The target was pyrroloquinoline quinone biosynthesis peptide chaperone PqqD from Actinomycetes, possibly a single domain of it.

Target sequence: MERPVLGRGVRLIYDKTRQTHVVLHPEGVLVPNRTAVSVLELCDGVTTVPGIAEALGATYAGVREEEVGAVLARLAENGVVRWT

Starting antibody Fv, numbered sequentially along each chain: VH: QVQLVQSGAEVKKPGASVKVSCKASGYTSGYYTMHWVRQAPGQGLEWMGTIFVDFGDTNYAQKFQGRVSMTRDTSTSTVYMELSSLRYEDTAVYYCARIDTLFYDSDFYWIRNGLAYWGQGTLVTVSS VL: QSVLTQPASVSGSPGQSITISCTGTSSVPVRLSYASWYQQHPGKAPKLMIYEVSKRASGVSSRFSGSKSGNTASLTISGLQAEDEADYYCFSLDSGADNVFGGGTKLTVL

Here is the predicted structure of the unmutated complex.
Amino acid sequence: MERPVLGRGVRLIYDKTRQTHVVLHPEGVLVPNRTAVSVLELCDGVTTVPGIAEALGATYAGVREEEVGAVLARLAENGVVRWT
Amino acid sequence: QVQLVQSGAEVKKPGASVKVSCKASGYTSGYYTMHWVRQAPGQGLEWMGTIFVDFGDTNYAQKFQGRVSMTRDTSTSTVYMELSSLRYEDTAVYYCARIDTLFYDSDFYWIRNGLAYWGQGTLVTVSS
Amino acid sequence: QSVLTQPASVSGSPGQSITISCTGTSSVPVRLSYASWYQQHPGKAPKLMIYEVSKRASGVSSRFSGSKSGNTASLTISGLQAEDEADYYCFSLDSGADNVFGGGTKLTVL
Repeated sequence: MERPVLGRGVRLIYDKTRQTHVVLHPEGVLVPNRTAVSVLELCDGVTTVPGIAEALGATYAGVREEEVGAVLARLAENGVVRWT
Repeated sequence: QVQLVQSGAEVKKPGASVKVSCKASGYTSGYYTMHWVRQAPGQGLEWMGTIFVDFGDTNYAQKFQGRVSMTRDTSTSTVYMELSSLRYEDTAVYYCARIDTLFYDSDFYWIRNGLAYWGQGTLVTVSS
Repeated sequence: QSVLTQPASVSGSPGQSITISCTGTSSVPVRLSYASWYQQHPGKAPKLMIYEVSKRASGVSSRFSGSKSGNTASLTISGLQAEDEADYYCFSLDSGADNVFGGGTKLTVL
């Protein structure tokens, strides 16, 4: 089972001035949408993809593991997350 | 239009430090990062590190860890790069370069630009 | 020393097309999905030509195009002109989270 974690040199922070989360990435700054933030906050290197989907399902309706996996795959392709 | 103006040329002795400034002017509407890139005479471009100007966070190239410090003064829109324990091989032109704000739309689409704005370069000569 | 390998030089005649390669090493993977290309004339700062593999920077001629295949990014210049004679650098991210330039390629237009 794959367990996502933030990529090397990647940090998720909250910008109080602009009231938005940002991702500090080695090549620049990303402004993630709400869904990406929710997924990234659960990328702790321990929780599996099904586990993340389950955790999100406790808060949001209609969460599908396949969709969470697709989000994580795109984040991984861009180096925002990596697999452990 | 963004313009990056760097401080003037410097001559330093081995073992000294140098601090180069890069002042940004012009319109800016979002987050940006400032990169430092150097070029020794007759050589290629070498990336040194990045500062996230809005936050002060930095990422340094492994080669320069322990010798480079990047800081900013948001009140003057100025970024600084300090290189310590200078050696003869640190003789180079030092550039600041800026990436425009990255935007991540609702479909997790990456909007990423390259280093679109460059300073004029600062020659640092290390000589005894 | 760079993990991105470029040929040291390439040449072509006016009107021809040339391709400059940028290849990651097998021992240190690089993320060529973010590759960008810079042109540098003598005594001047680099100029961004291509970003995100294939997107042209503002004001850059459609004669410049970028692509990637496997572990190689490519810059193609069609319809070579004398002004294209310059040094060209690829730039990307290595697996250790460092940004990195390729070693550079001198293009000569004969």

The structures and binding effects described here were computed, and however reasonable they seem, none was measured.

The first mutant combined heavy D54Q, I99N and L102F, and predicted binding was essentially unchanged. In CDR-H2, Q54 gave up the aspartate's salt bridge to target R18. In CDR-H3, N99 hydrogen-bonded to the backbone of target E27, while F102 lost the leucine's hold on target V29 and L30. Heavy D107 also gained a salt bridge to target R74, so gains and losses may have cancelled. The starting design remained the parent sequence.

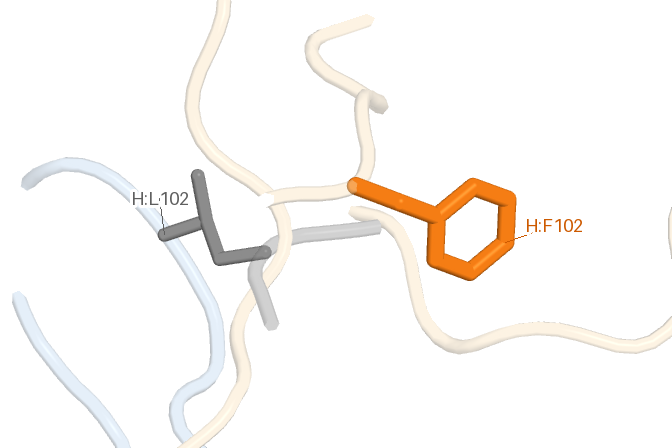
Heavy L102F, with the old binder laid onto the new pose and no target residue near enough to draw; close-ups show old side chains in gray, new ones in orange and target residues in blue. Throughout, dashed lines are the polar contacts of just the one model drawn; some don't hold up in repeat predictions, and the text doesn't count them.

With heavy W110L, in CDR-H3, predicted affinity rose. The tryptophan had rested against target L30, N78 and V80, and the leucine kept L30 and N78. Heavy T33 and H35 gained hydrogen bonds to the backbone of target V29 and E27, respectively. A less bulky hydrophobic side chain may have let the antibody settle closer to this stretch. This mutant became the parent sequence.

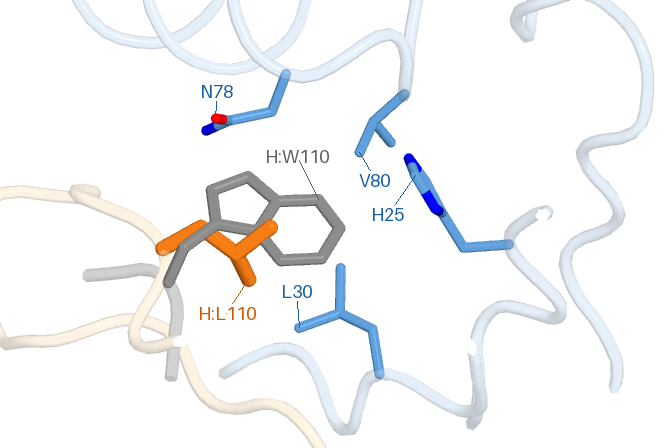
Heavy W110L with target H25, L30, N78 and V80.

Heavy D54S weakened the modelled interaction. Short and uncharged, serine only grazed target R18, where aspartate had made a salt bridge. The new hydrogen bonds from heavy T33 and H35 disappeared too. The charge pair probably helped, although its loss had been tolerated in the earlier mutant containing D54Q, perhaps through compensation. D54 was kept.

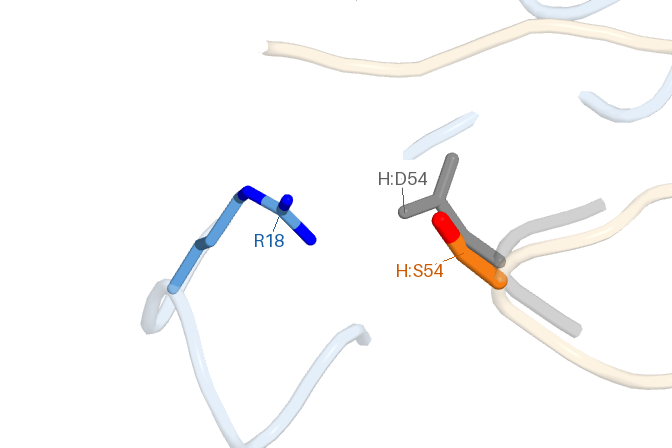
Heavy D54S with target R18.

Predicted binding was far weaker with heavy T33H, in CDR-H1. Threonine had sat against target G28 and hydrogen-bonded to the backbone of V29. The mutant could not be placed reliably on the target, so its contacts were unknown. A histidine ring may simply have been too large for a spot so near the target's main chain, and the mutation was discarded.

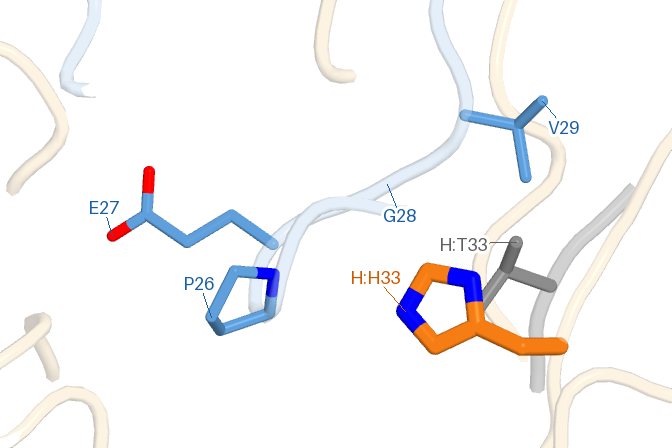
Heavy T33H with target P26, E27, G28 and V29.

Heavy F55K, in CDR-H2, made predicted affinity fall sharply. The phenylalanine had covered target I13, D15, V22, L24 and V29, a mostly hydrophobic patch on the strands. With lysine, the model found no trustworthy binding arrangement. Replacing a flat nonpolar ring with a flexible, charged chain probably suited this surface poorly, even with D15 nearby. The parent sequence stood.

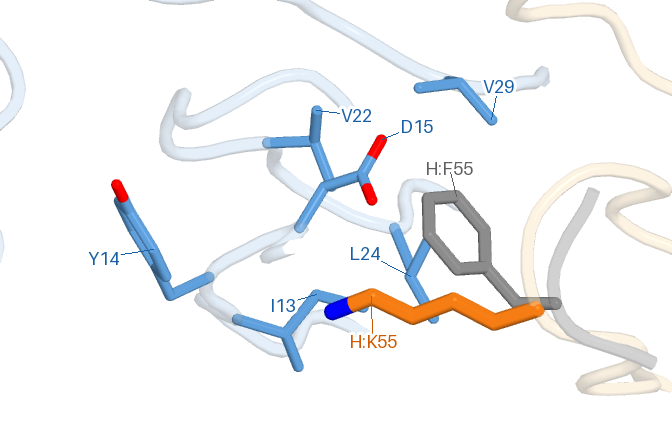
Heavy F55K, laid onto the earlier design's pose, with target I13, Y14, D15, V22, L24 and V29.

Heavy G30P, D54S and Y109F together gave weaker predicted binding. P30, in CDR-H1, leaned on target R18, which glycine had hardly reached, but S54 again lacked the salt bridge to that arginine. In CDR-H3, F109 lay against target R74 as the tyrosine had. Since D54S was unfavorable alone, it could account for the result, leaving the other mutations' effects unresolved. None was retained.

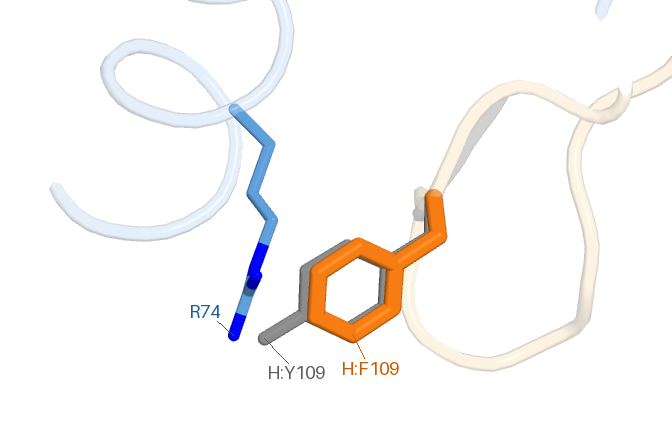
Heavy Y109F with target R74.

The modelled interaction got weaker with heavy L102N. Asparagine preserved the main-chain hydrogen bonds to target V29 and V31 and still met L30, but lost the leucine's packing against E27, G28 and V29. Heavy T33 and H35 lost their hydrogen bonds as well. Leucine's nonpolar bulk seemed useful as long as this part of CDR-H3 lay along the target strand, and it was kept.

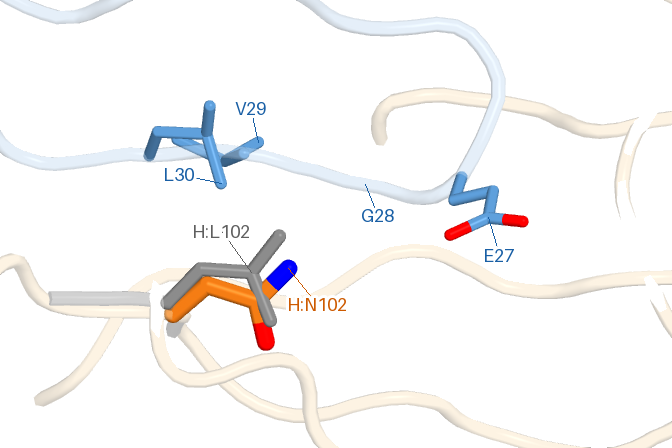
Heavy L102N with target E27, G28, V29 and L30.

Heavy F55Y lowered predicted affinity. The tyrosine still covered target I13, D15, V22 and L24 and added a hydrogen bond to D15, but no longer reached V29. Meanwhile heavy Y31 lost its own hydrogen bond to D15 and its packing there. The new hydroxyl appeared to displace an existing partner, so the extra bond was no net gain. F55 stayed.

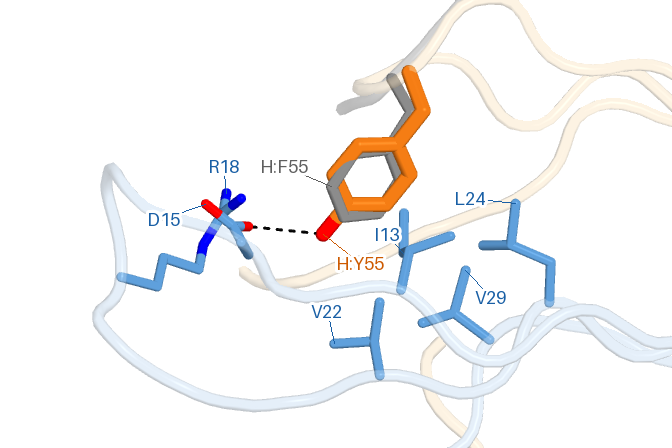
Heavy F55Y with target I13, D15, R18, V22, L24 and V29.

Heavy F52Y, also in CDR-H2, raised predicted affinity. The ring kept its place against target L24, H25, G28 and V29, and the tyrosine added a hydrogen bond to the backbone of H25. Here the hydroxyl seemed to find an available partner without disturbing its neighbors. The mutant, carrying F52Y and W110L, became the parent sequence.

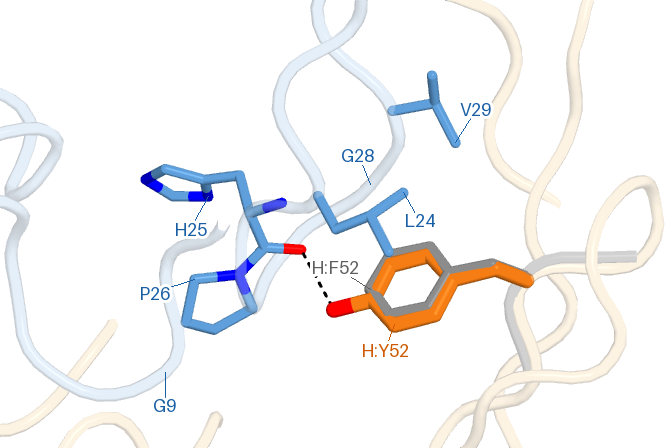
Heavy F52Y with target G9, L24, H25, P26, G28 and V29.

For heavy T33I, predicted binding was weaker. Isoleucine still touched target G28 but had no hydroxyl to bond to the backbone of V29. Heavy H35 also came away from target E27, and heavy Y52 from G28. With CDR-H3 arranged as it was, a small polar residue seemed to fit better than either isoleucine or histidine. The parent sequence kept T33.

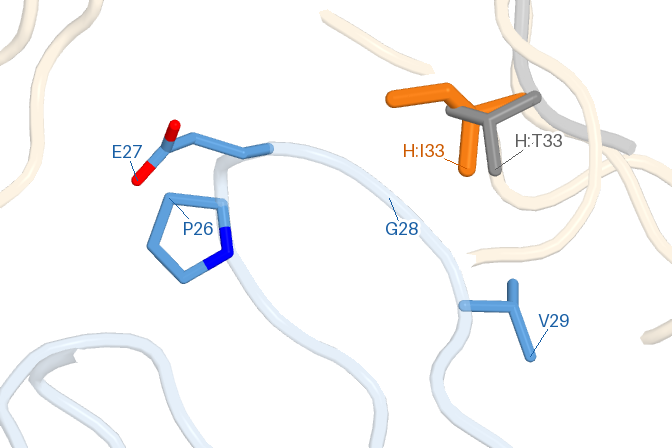
Heavy T33I with target P26, E27, G28 and V29.

Light G96N, in CDR-L3, left predicted affinity about where it was. Glycine and asparagine both only brushed target R8, and light Y34 lost its packing against target N78 without evident cost. Position 96 appeared to lie at the fringe of the interface, and the mutation was not adopted.

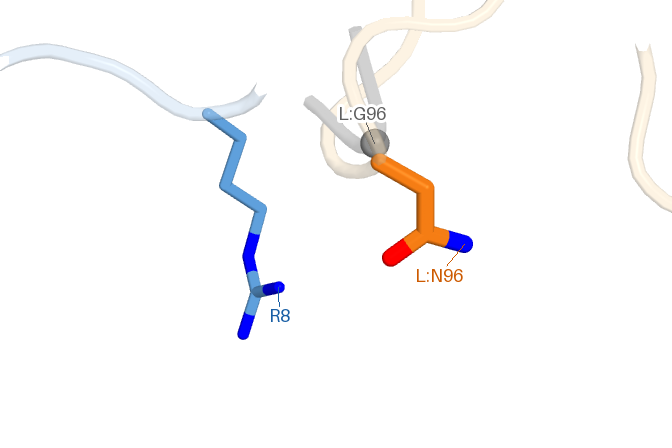
Light G96N with target R8.

Heavy G114A, in CDR-H3, made the modelled interaction weaker. Neither residue made lasting contact with the target, so direct contacts did not explain the result. Heavy T33 and H35 did lose their hydrogen bonds to the target backbone, suggesting that the added methyl group or reduced flexibility altered how the loop sat. Glycine was retained.

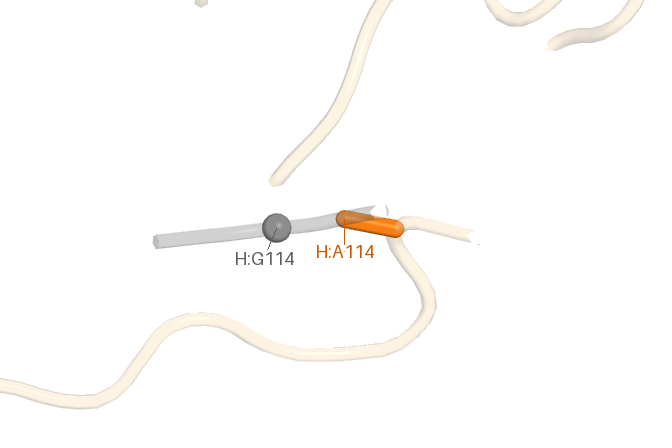
Heavy G114A, with no target residue near enough to draw.

When heavy T33I, L102K and L110F were combined, predicted binding was far stronger. The antibody shifted on the target. I33 rested on target V29 instead of hydrogen-bonding to it, and K102 left the strand where leucine had bonded to V29 and V31. F110 kept the leucine's contacts with target L30 and N78 and extended to H25, G28 and V29. Heavy D105 gained a salt bridge to target R74 and heavy S106 a hydrogen bond to it, while heavy H35 lost E27.

CDR-H3 seemed to have found another way to bind, with position 110 taking over surface once covered by position 102. That could explain why T33I, unfavorable alone, and a polar residue at 102 were now accommodated. No single mutation could be credited, and all were carried into the new parent sequence.

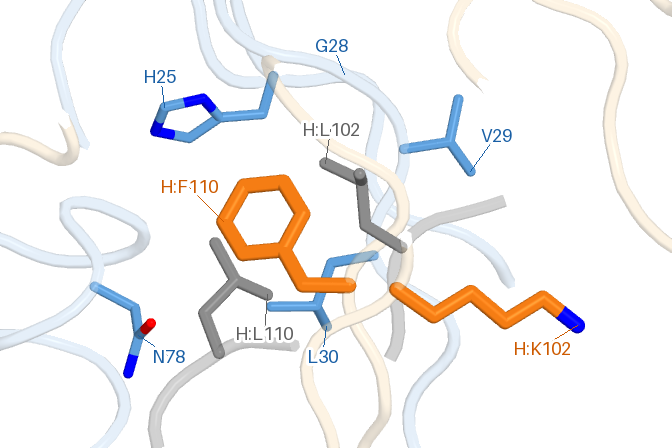
Heavy L110F and L102K, with the old binder laid onto the new pose, beside target H25, G28, V29, L30 and N78.

Heavy I99V and S106K with light G96N had no clear effect on the modelled interaction. Heavy position 99 went from faint contact with target E27 and G28 to no consistent contact, and light position 96 stayed marginal to target R8. Heavy K106 lost the serine's hydrogen bond to target R74, while the backbone of light S95 gained one to target R8. The serine's bond was apparently dispensable in this combination. The parent sequence was unchanged.

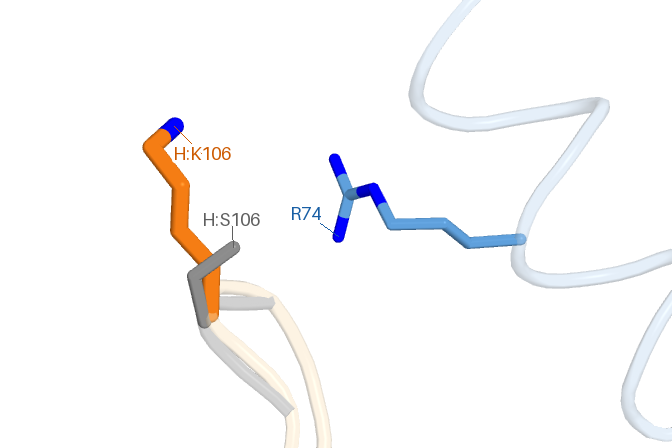
Heavy S106K with target R74.

Predicted affinity held steady with heavy D57S, in CDR-H2. Aspartate had formed a salt bridge with target R11 and touched L24, whereas serine scarcely reached either. Light Y34 picked up a hydrogen bond to the backbone of target E77. That may have compensated, or the salt bridge may have been worth little, as is common when charges are exposed to water. D57 was left in place.

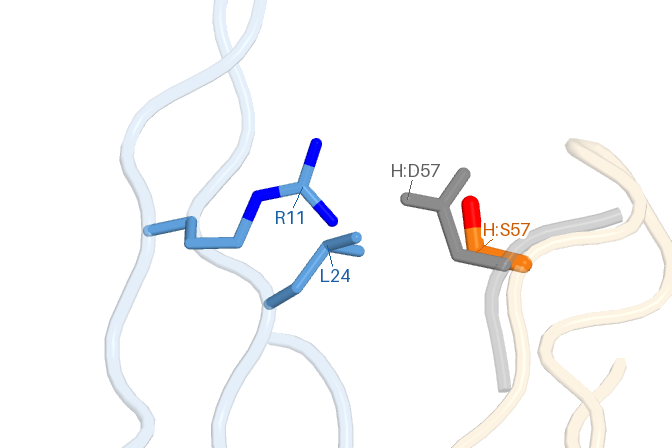
Heavy D57S with target R11 and L24.

Light G96N, made alone on the current parent sequence, again left predicted binding much the same. Asparagine engaged target R8 no more than glycine had, and a new hydrogen bond from light Y34 to the backbone of target E77 brought no clear benefit. The mutation was not kept.

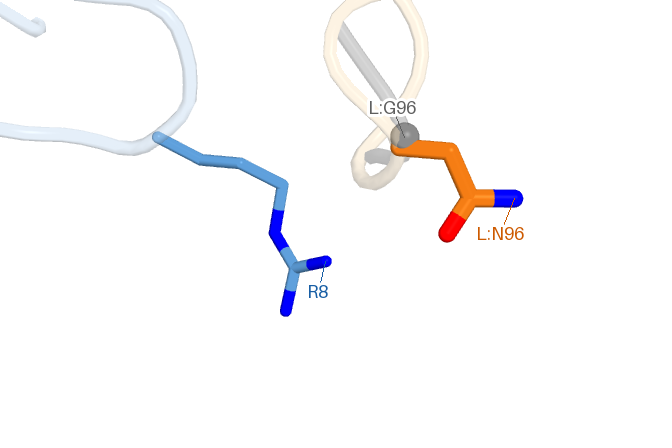
Light G96N with target R8.

Heavy F108N, in CDR-H3, caused a large fall in predicted affinity. The phenylalanine had nestled between target L30 on the strand and R74, L75 and N78 on the helix. Asparagine instead hydrogen-bonded to the backbone of target V31 and N33, and heavy D105 and S106 both lost R74. The ring probably anchored the loop against the helix, a role that small polar groups could not fill. F108 was kept.

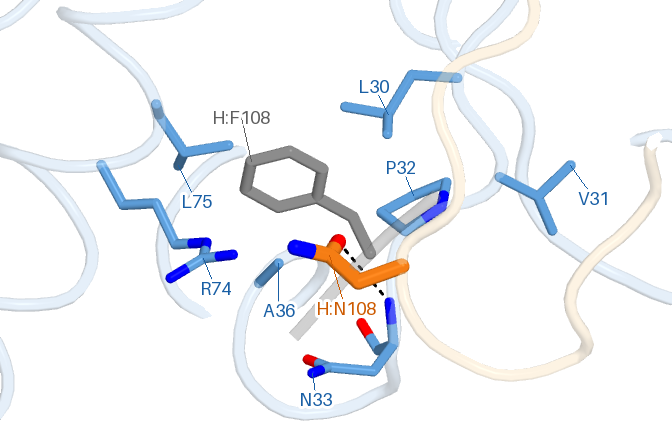
Heavy F108N with target L30, V31, P32, N33, A36, R74 and L75.

The best design overall differed from the start by heavy T33I, F52Y, L102K and W110F, the last reached by way of leucine. Its predicted binding was far stronger than the starting design's, and its interface was modelled with confidence.

Final sequence: VH: QVQLVQSGAEVKKPGASVKVSCKASGYTSGYYIMHWVRQAPGQGLEWMGTIYVDFGDTNYAQKFQGRVSMTRDTSTSTVYMELSSLRYEDTAVYYCARIDTKFYDSDFYFIRNGLAYWGQGTLVTVSS VL: QSVLTQPASVSGSPGQSITISCTGTSSVPVRLSYASWYQQHPGKAPKLMIYEVSKRASGVSSRFSGSKSGNTASLTISGLQAEDEADYYCFSLDSGADNVFGGGTKLTVL

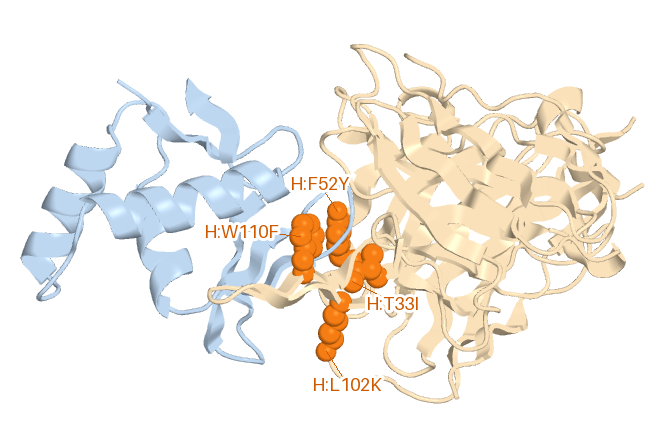
The final complex, with the target in pale blue, the binder in pale orange and side chains that differ from the start as orange spheres.

On this target, the predictions favored aromatic anchors in two regions. On the strands, heavy F55 covered target I13, V22 and L24, flanked by heavy Y31 bonding to target D15 and heavy Y52 bonding to the backbone of target H25. Between strand and helix, heavy F108 and F110 gathered around target L30 and N78. The main chain of heavy Y109, I111 and N113 paired with that of target V31, V29 and E27, and light CDR-L3 met target P26.

Acidic residues suited the surrounding arginines, with heavy D54 facing target R18 and heavy D105 and D107 facing target R74. Heavy D57 and light G96 tolerated the replacements tried. The predictions argued against lysine or an added hydroxyl at heavy 55, a small polar residue at heavy 108, serine at heavy 54 and, in the earlier pose, histidine at heavy 33 or alanine at heavy 114. Preferences at heavy 33, 102 and 110 appeared to depend on one another, so the favored isoleucine, lysine and phenylalanine were best treated as a set.